# Reading an antibody interface on a Nocardia RES domain protein

The most distinctive residue of this site is an arginine in the target's C-terminal loop, which meets both a glutamate and another arginine from the starting antibody. The target is a RES domain-containing protein from Nocardia, and the binder is an Fv. All structures, and all calls on whether binding changes, are computed rather than measured.

Target: MSFRALGFLRTEMSHLHQEWDAAQIRCLARRLGYTLSETAAFGDRTDNPVQFLIGAAITHDAEAVIVPSLEHFPDGIVPAELVQVTDVITVRPERTYARRPLGEPRGAGDAN

Starting Fv: VH: QVQLQESGPGLVKPSETLSLTCTVSGFLRSGFRIHWVRQAPGKGLEWLGVIDSDESTNYNTPFTSRLTISVDTSKNQFSLKLSSVTAADTAVYYCARERVASLSHWGQGTLVTVSS VL: EIVLTQSPDFQSVTPKEKVTITCRASQSVGNNVHWYQQKPDQSPKLLIKHTSTLQSGIPSRFSGSGSGTDFTLTINSLEAEDAATYYCQQLTQYPPTFGQGTKLEIK

This is the structural model for those sequences.
């Protein structure tokens, strides 16, 4: 059974350290036992990066999305619709936000 | 190759507790969500409950007083206990792994018959 | 609880024909509907996830469509090995629910 993940970053949040962020995503994926399918880097032309991530996760059968930090998401929080589909894992700090079905409360204890 | 496998007694007496185990290969190094689903002979699929990687559970309403789902991470084993069984609990019991919000992999199933 | 109603309950079909199975939800489930195939004496197998996404390893003759409350599984050119019972499932809210199943037989 293969454990797949996607990387995600926003180029405006990474600025000059985008390649470092991408490398840290790859390293964390490998350390946690994920096969990283790709890292999606979004610039300011993407209106709905979360919807793209949901579609990519379904297509690639990805169990997790790995990001440098939550500030890469709109509003700086884990998108509810994304966490219905995959785990979300941050690099800084290293945390896992466990996958939840729609209608289940997002608990403060979901982070690991 | 088998990634989930249910095991347990095939026969359980009425009023006793049905106890099943689902063994998962190499799973517990990352997040998991394991569902239990049953199927009475000749009938459809009935969802029983789920356990998440933080060991929180959610049970189908008719079963909340009788059903316990748990995990032993040292053995990579998930357990289902259903108390006070009757003939209506005769079914094939499946464990299934949720992946990308769908039940992507199912065990082989184990038949449990409730009979005196 | 969201009730999924499939149609038909049973269908006897000739190889090479197009088969359509429908699933209607009692309230909107968005696109979070999945289709499973269960052959006799086997466990269910995921065919289509999230309405229309084909699971890896599933033949391209299978397809899914729909949204909201009305969903369809299509088999474009039925093969003998497709004789099975098919279930739709929603995982939009707890409890997850399954349709009652549609049994396909080969004439």
């Amino acid at each position: 059974m293969s454990f797949r993940a996607l990387g995600f970053l926003r180029t405006e949040m990474s600025h000059l350290h985008q390649e470092w962020d991408a490398a840290q995503i790859r390293c964390l994926a490998r350390r946690l036992g994920y096969t990283l399918s790709e890292t999606a880097a979004f610039g300011d032309r993407t209106d709905n990066p979360v919807q793209f991530l949901i579609g990519a996760a379904i297509t690639h059968d990805a169990e997790a999305v790995i990001v440098p930090s939550l500030e890469h998401f709109p509003d700086g929080i884990v998108p509810a619709e994304l966490v219905q589909v995959t785990d979300v894992i941050t690099v800084r700090p290293e945390r896992t936000y466990a996958r939840r079905p729609l209608g289940e409360p997002r608990g403060a204890g979901d982070a690991n | 190759q088998v990634q989930l496998q249910e095991s347990g007694p095939g026969l359980v007496k009425p009023s006793e507790t049905l106890s099943l185990t689902c063994t998962v290969s190499g799973f517990l190094r990352s997040g998991f969500r394991i569902h239990w689903v049953r199927q009475a002979p000749g009938k459809g699929l009935e969802w029983l409950g789920v356990i998440d990687s933080d060991e929180s559970t959610n049970y189908n309403t008719p079963f909340t007083s009788r059903l316990t789902i748990s995990v032993d991470t040292s053995k990579n084993q998930f357990s289902l206990k259903l108390s006070s069984v009757t003939a209506a609990d005769t079914a094939v019991y499946y464990c299934a792994r949720e992946r990308v919000a769908s039940l992507s992999h199912w065990g082989q199933g184990t038949l449990v018959t409730v009979s005196s | 609880e969201i009730v999924l109603t499939q149609s038909p309950d049973f269908q006897s079909v000739t190889p090479k024909e197009k088969v359509t199975i429908t699933c209607r939800a009692s309230q909107s489930v968005g696109n979070n509907v999945h289709w499973y195939q269960q052959k006799p004496d086997q466990s269910p197998k995921l065919l289509i996830k999230h309405t229309s996404t084909l699971q890896s390893g599933i033949p391209s003759r299978f397809s899914g469509s729909g949204s909201g409350t009305d969903f369809t599984l299509t088999i474009n050119s039925l093969e003998a090995e497709d004789a099975a019972t098919y279930y739709c499932q929603q995982l939009t809210q707890y409890p997850p629910t399954f349709g009652q199943g549609t049994k396909l037989e080969i004439k």

H: and L: mark the antibody's heavy and light chains, and target residues have no prefix. Numbering is sequential along each chain.

## The acidic patch and the arginine loop

The first mutant is H:R99H. In CDR-H3, H:Arg99 forms salt bridges with Asp61 and Glu63. The prediction: probably a worse binder. No reliable pose emerges, but histidine is shorter and mostly uncharged, so it may struggle to reach those acids. The starting Fv remains the working design.

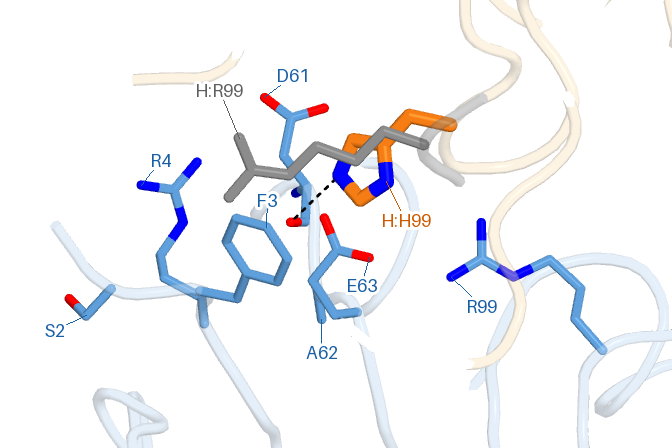
H:R99H near Asp61 and Glu63, with the old side chain gray, the new one orange and target residues blue. Here and below, any dashes link polar atoms that lie close in one sampled model; the text goes by what most predictions agree on, which may be fewer bonds.

H:R33Q replaces a CDR-H1 arginine that lies against Arg99 and Pro101 and hydrogen-bonds to the Arg99 backbone. With this substitution, predicted affinity falls sharply. The complex cannot be modelled confidently, so I can only infer that the arginine's contacts outweigh the cost of sitting near positive charges.

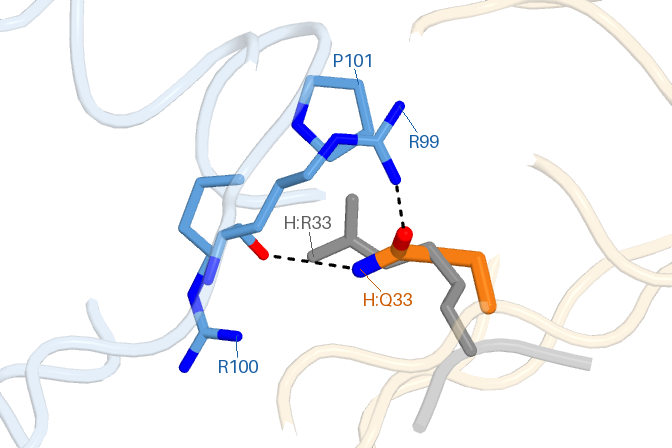
H:R33Q beside Arg99, Arg100 and Pro101.

H:R97F/H:R99K/H:V100H changes much of CDR-H3. H:Arg97 touches Phe3 and pairs with Glu63, H:Arg99 pairs with both acids, and H:Val100 rests on Ile58, Asp61 and Val85. Think of this set as a large predicted downgrade. Lost charge pairing and disturbed packing are both plausible, but there is no trustworthy pose and the blame cannot be divided.

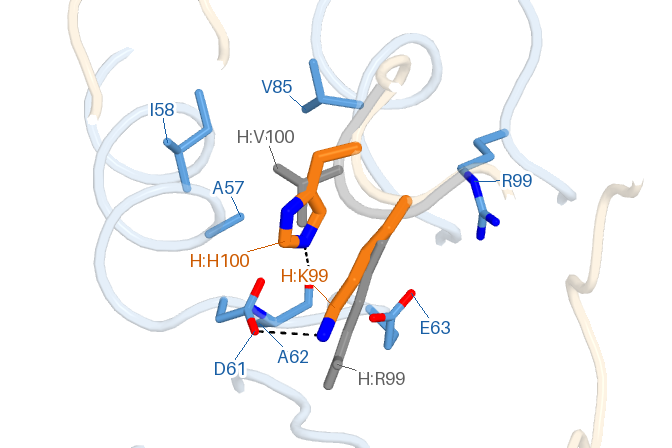
H:V100H and H:R99K near Ile58, Asp61, Glu63 and Val85.

## The strand surface and the Ile58 helix

H:S53W replaces a CDR-H2 serine that only grazes Ala98. If tested, it should come out ahead of the working design. The tryptophan lies against Thr96 and Ala98, probably covering surface that serine cannot reach. It is carried forward, although H:Arg99 loses its salt bridge to Asp61.

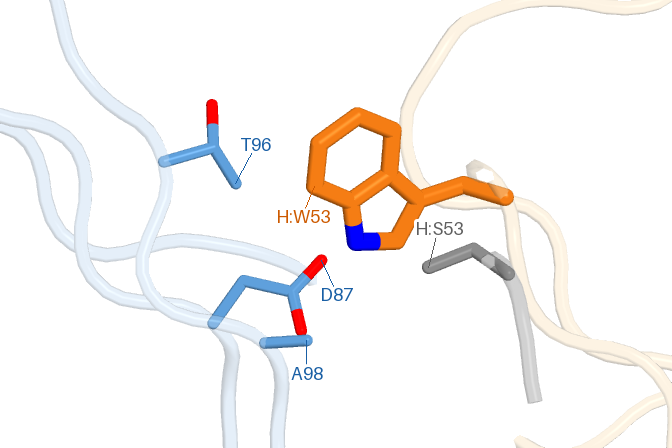
H:S53W with Asp87, Thr96 and Ala98.

L:T53Y changes a CDR-L2 threonine that contacts Ile58. This mutant is predicted to bind more tightly than the working design, and is kept. Tyrosine has the same partner, so the contacts explain little, though its ring may cover the isoleucine better. Elsewhere, L:Gln93 now touches Leu102.

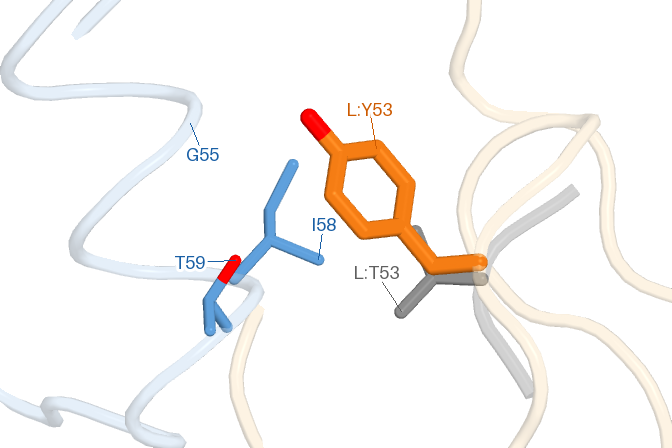
L:T53Y beside Gly55, Ile58 and Thr59.

## Around Thr96 and the C-terminal loop

H:S30R/H:D52R alters two residues that have no steady target contact in the working design. As far as modelled binding goes, the pair is beneficial, and both are kept. H:Arg30 leans on Leu32 and hydrogen-bonds to Thr96, while H:Arg52 forms a salt bridge with Glu104. Longer reach and the charge reversal could each contribute.

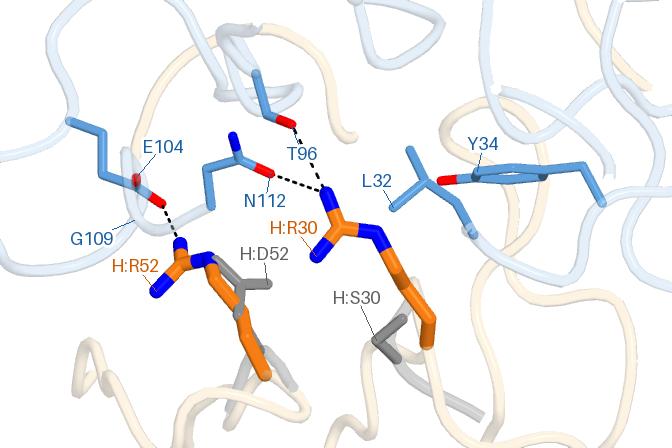
H:S30R/H:D52R with Leu32, Tyr34, Thr96 and Glu104.

Next is H:R52Y/H:S56Y/L:Y94H. H:Arg52 pairs with Glu104, H:Ser56 brushes Ala108 and Gly109, and L:Tyr94 lies along the loop from Pro101 to Pro105. The prediction: probably a better binder.

H:Tyr52 contacts and hydrogen-bonds to Arg99, and H:Tyr56 covers Arg100, Pro101 and Glu104. L:His94 touches less of the loop but retains a backbone hydrogen bond with Leu102. Broad aromatic packing may more than repay the lost salt bridge, though no substitution is isolated. All three join the working design.

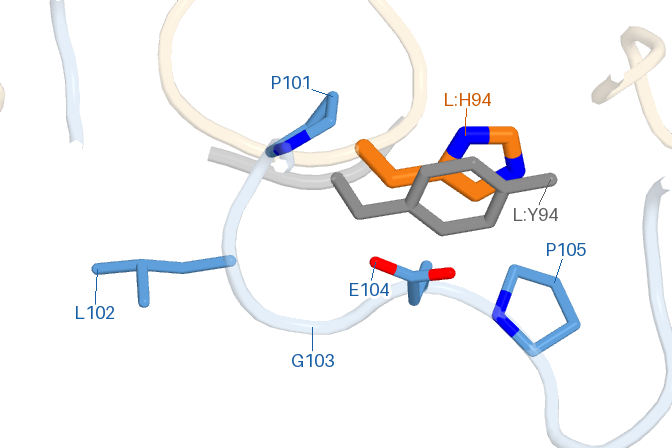
L:Y94H against the loop from Pro101 to Pro105.

## The charged center of CDR-H3

H:R99Q replaces an arginine that now pairs with Glu63 and hydrogen-bonds to the Asp61 backbone, close to Arg4. With glutamine, computed affinity stays about where it was. The amide hydrogen-bonds to Glu63, and H:Arg33 picks up a salt bridge to that acid. Taken with the earlier histidine mutant, this suggests that flexible polar reach matters more here than charge. The working design keeps arginine.

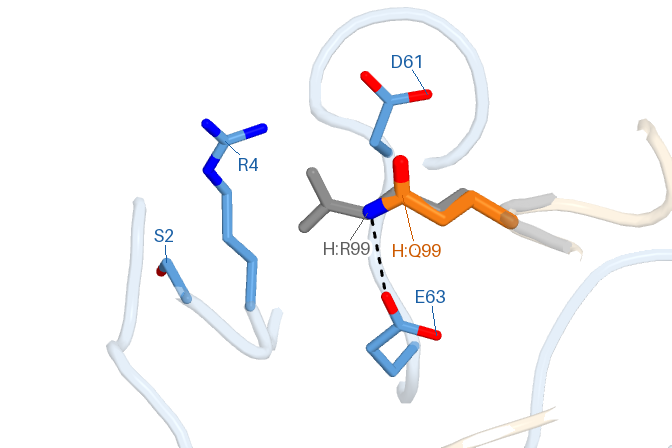
H:R99Q among Ser2, Arg4, Asp61 and Glu63.

H:E98D shortens the acid that forms a salt bridge with the target's Arg99. Think of it as an expected downgrade to binding. The bridge survives, so the local contacts do not explain the result. Reaching it with a shorter side chain may shift the antibody, since H:Arg30 loses its Leu32 contact and Tyr34 hydrogen bond. Glutamate stays.

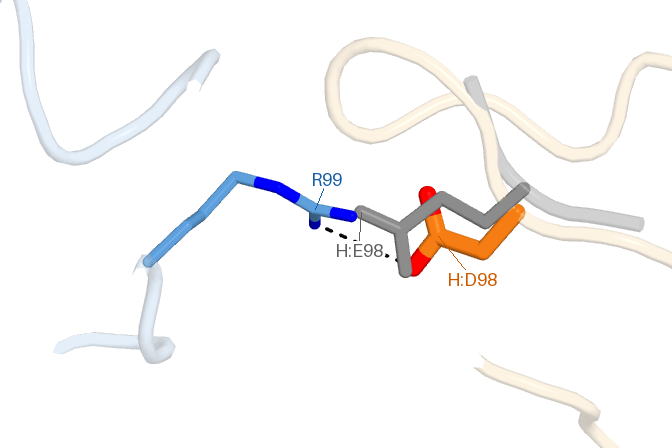
H:E98D opposite the target's Arg99.

## CDR-H1 and the hydrophobic patches

In H:F27L/L:H50E, the original phenylalanine only skims Met1 and Phe3, while the histidine sits on Ile58 and Val85. If tested, this mutant should land far behind the working design. H:Leu27 remains marginal, and L:Glu50 keeps Ile58 but loses Val85. A carboxylate on a hydrophobic patch is a reasonable suspect, though the heavy-chain substitution could also reshape CDR-H1. Neither is kept.

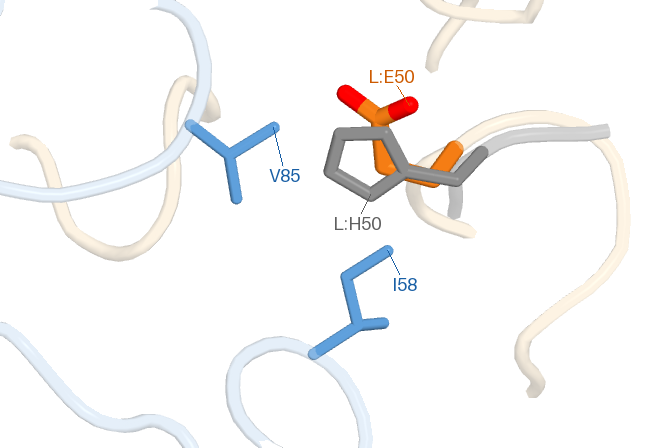
L:H50E next to Ile58 and Val85.

H:R30S restores the starting serine, removing an arginine that now touches Leu32, Tyr34 and Thr96 and hydrogen-bonds to the latter two. This mutant is predicted to bind less tightly than the working design. Serine holds no steady contact, which suggests that H:Arg30 earns its place independently of the substitution it arrived with.

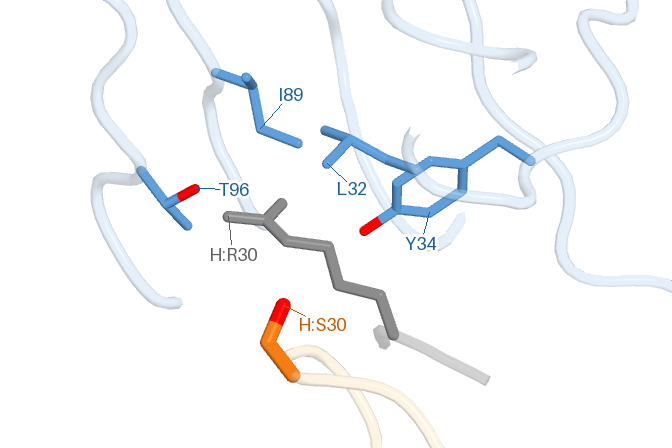
H:R30S with Leu32, Tyr34, Ile89 and Thr96.

H:G26L/H:G31R/L:L91I changes two glycines and a leucine. H:Gly26 has no steady partner, H:Gly31 lightly touches Phe3, Tyr34 and Glu63, and the L:Leu91 backbone hydrogen-bonds to Arg99. As far as predicted binding goes, the combination is detrimental and is dropped.

H:Arg31 reaches Leu32 and Thr96 while H:Arg30 loses Leu32, so the arginines may compete for one spot. L:Ile91 also lacks the bond to Arg99, and H:Leu26 finds no partner.

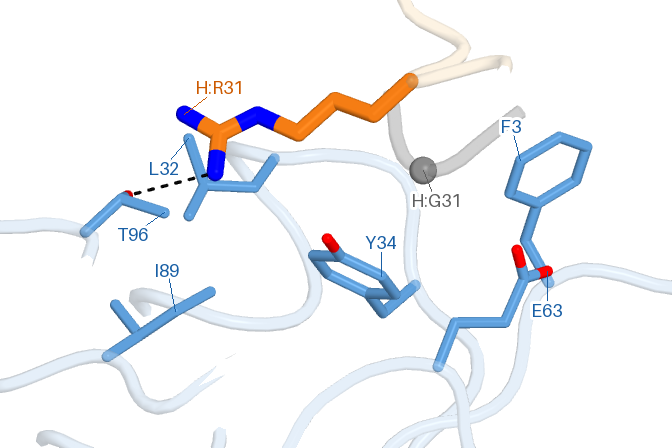
H:G31R near Phe3, Leu32, Tyr34 and Thr96.

## The target's N-terminus and the Leu32 patch

H:R97F, now on its own, replaces an arginine that touches Met1, hydrogen-bonds to the Ser2 backbone and pairs with Glu63. The prediction: probably a worse binder. The ring settles against Phe3, but that packing apparently cannot replace the polar interactions, so arginine stays.

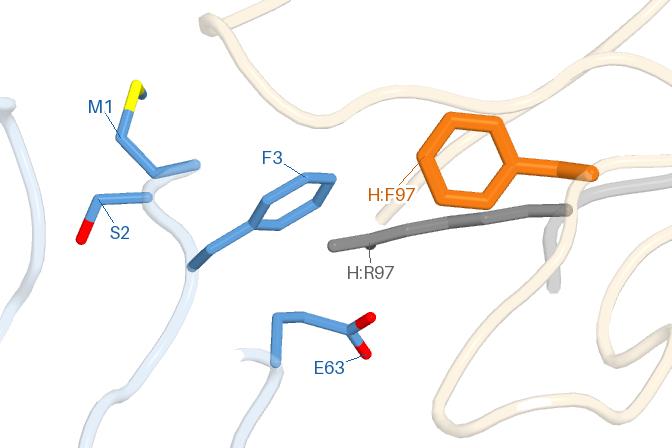
H:R97F with Met1, Ser2, Phe3 and Glu63.

H:R30Y/H:F32V/H:E55Y replaces the arginine spanning Leu32, Tyr34 and Thr96, a phenylalanine resting on Phe3, and a glutamate with no steady contact. With these substitutions, modelled affinity falls. H:Tyr30 retains only Leu32, H:Val32 still meets Phe3, and H:Tyr55 stays unengaged. The hydrogen bonds lost with H:Arg30 are a likely factor, though the other substitutions may contribute. None is carried forward.

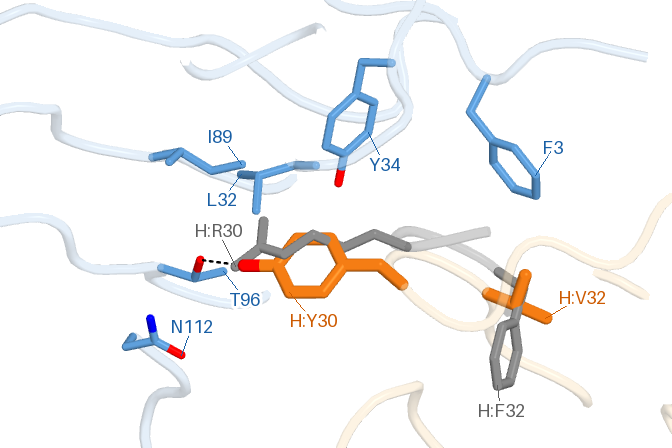
H:R30Y and H:F32V near Phe3, Leu32, Tyr34 and Thr96.

H:R30L puts an aliphatic side chain in place of the same arginine at Leu32, Tyr34 and Thr96. Think of it as a predicted downgrade. Leucine touches only Leu32, and its side chain cannot hydrogen-bond. Together with the serine and tyrosine mutants, this suggests that the position needs both length and a hydrogen-bonding tip.

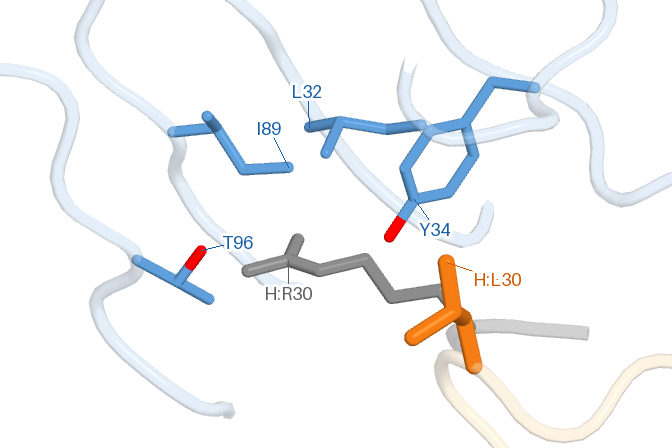
H:R30L beside Leu32, Tyr34 and Thr96.

## The whole interface

The best design is H:S30R/H:D52Y/H:S53W/H:S56Y/L:T53Y/L:Y94H. It is predicted to bind far better than the starting Fv, and its interface is modelled with confidence.

Final Fv: VH: QVQLQESGPGLVKPSETLSLTCTVSGFLRRGFRIHWVRQAPGKGLEWLGVIYWDEYTNYNTPFTSRLTISVDTSKNQFSLKLSSVTAADTAVYYCARERVASLSHWGQGTLVTVSS VL: EIVLTQSPDFQSVTPKEKVTITCRASQSVGNNVHWYQQKPDQSPKLLIKHTSYLQSGIPSRFSGSGSGTDFTLTINSLEAEDAATYYCQQLTQHPPTFGQGTKLEIK

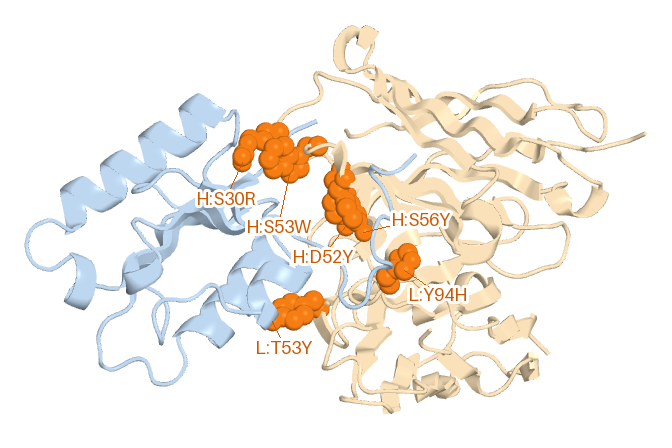
The final complex, with the target pale blue, the antibody pale orange and side chains that differ from the start as orange spheres.

The predictions favor long, charged side chains at several anchors: H:Arg30 for Tyr34 and Thr96, H:Arg33 for Asp87 and the Glu63 backbone, H:Arg97 for Glu63, and H:Glu98 for Arg99. Glutamine can stand in for H:Arg99.

Around these anchors they favor aromatics, with H:Trp53 on Thr96 and hydrogen-bonded to Asp87, and L:Tyr53 on Ile58. H:Tyr52, H:Tyr56 and L:His94 line the C-terminal loop, but are supported only as a group.

They disfavor shorter or hydrophobic replacements for the anchors, and histidine in place of H:Arg99. On the weaker evidence of combined substitutions, they also argue against crowding a further arginine onto the Leu32 patch, or putting more polar groups where H:Val100 and L:His50 meet Ile58.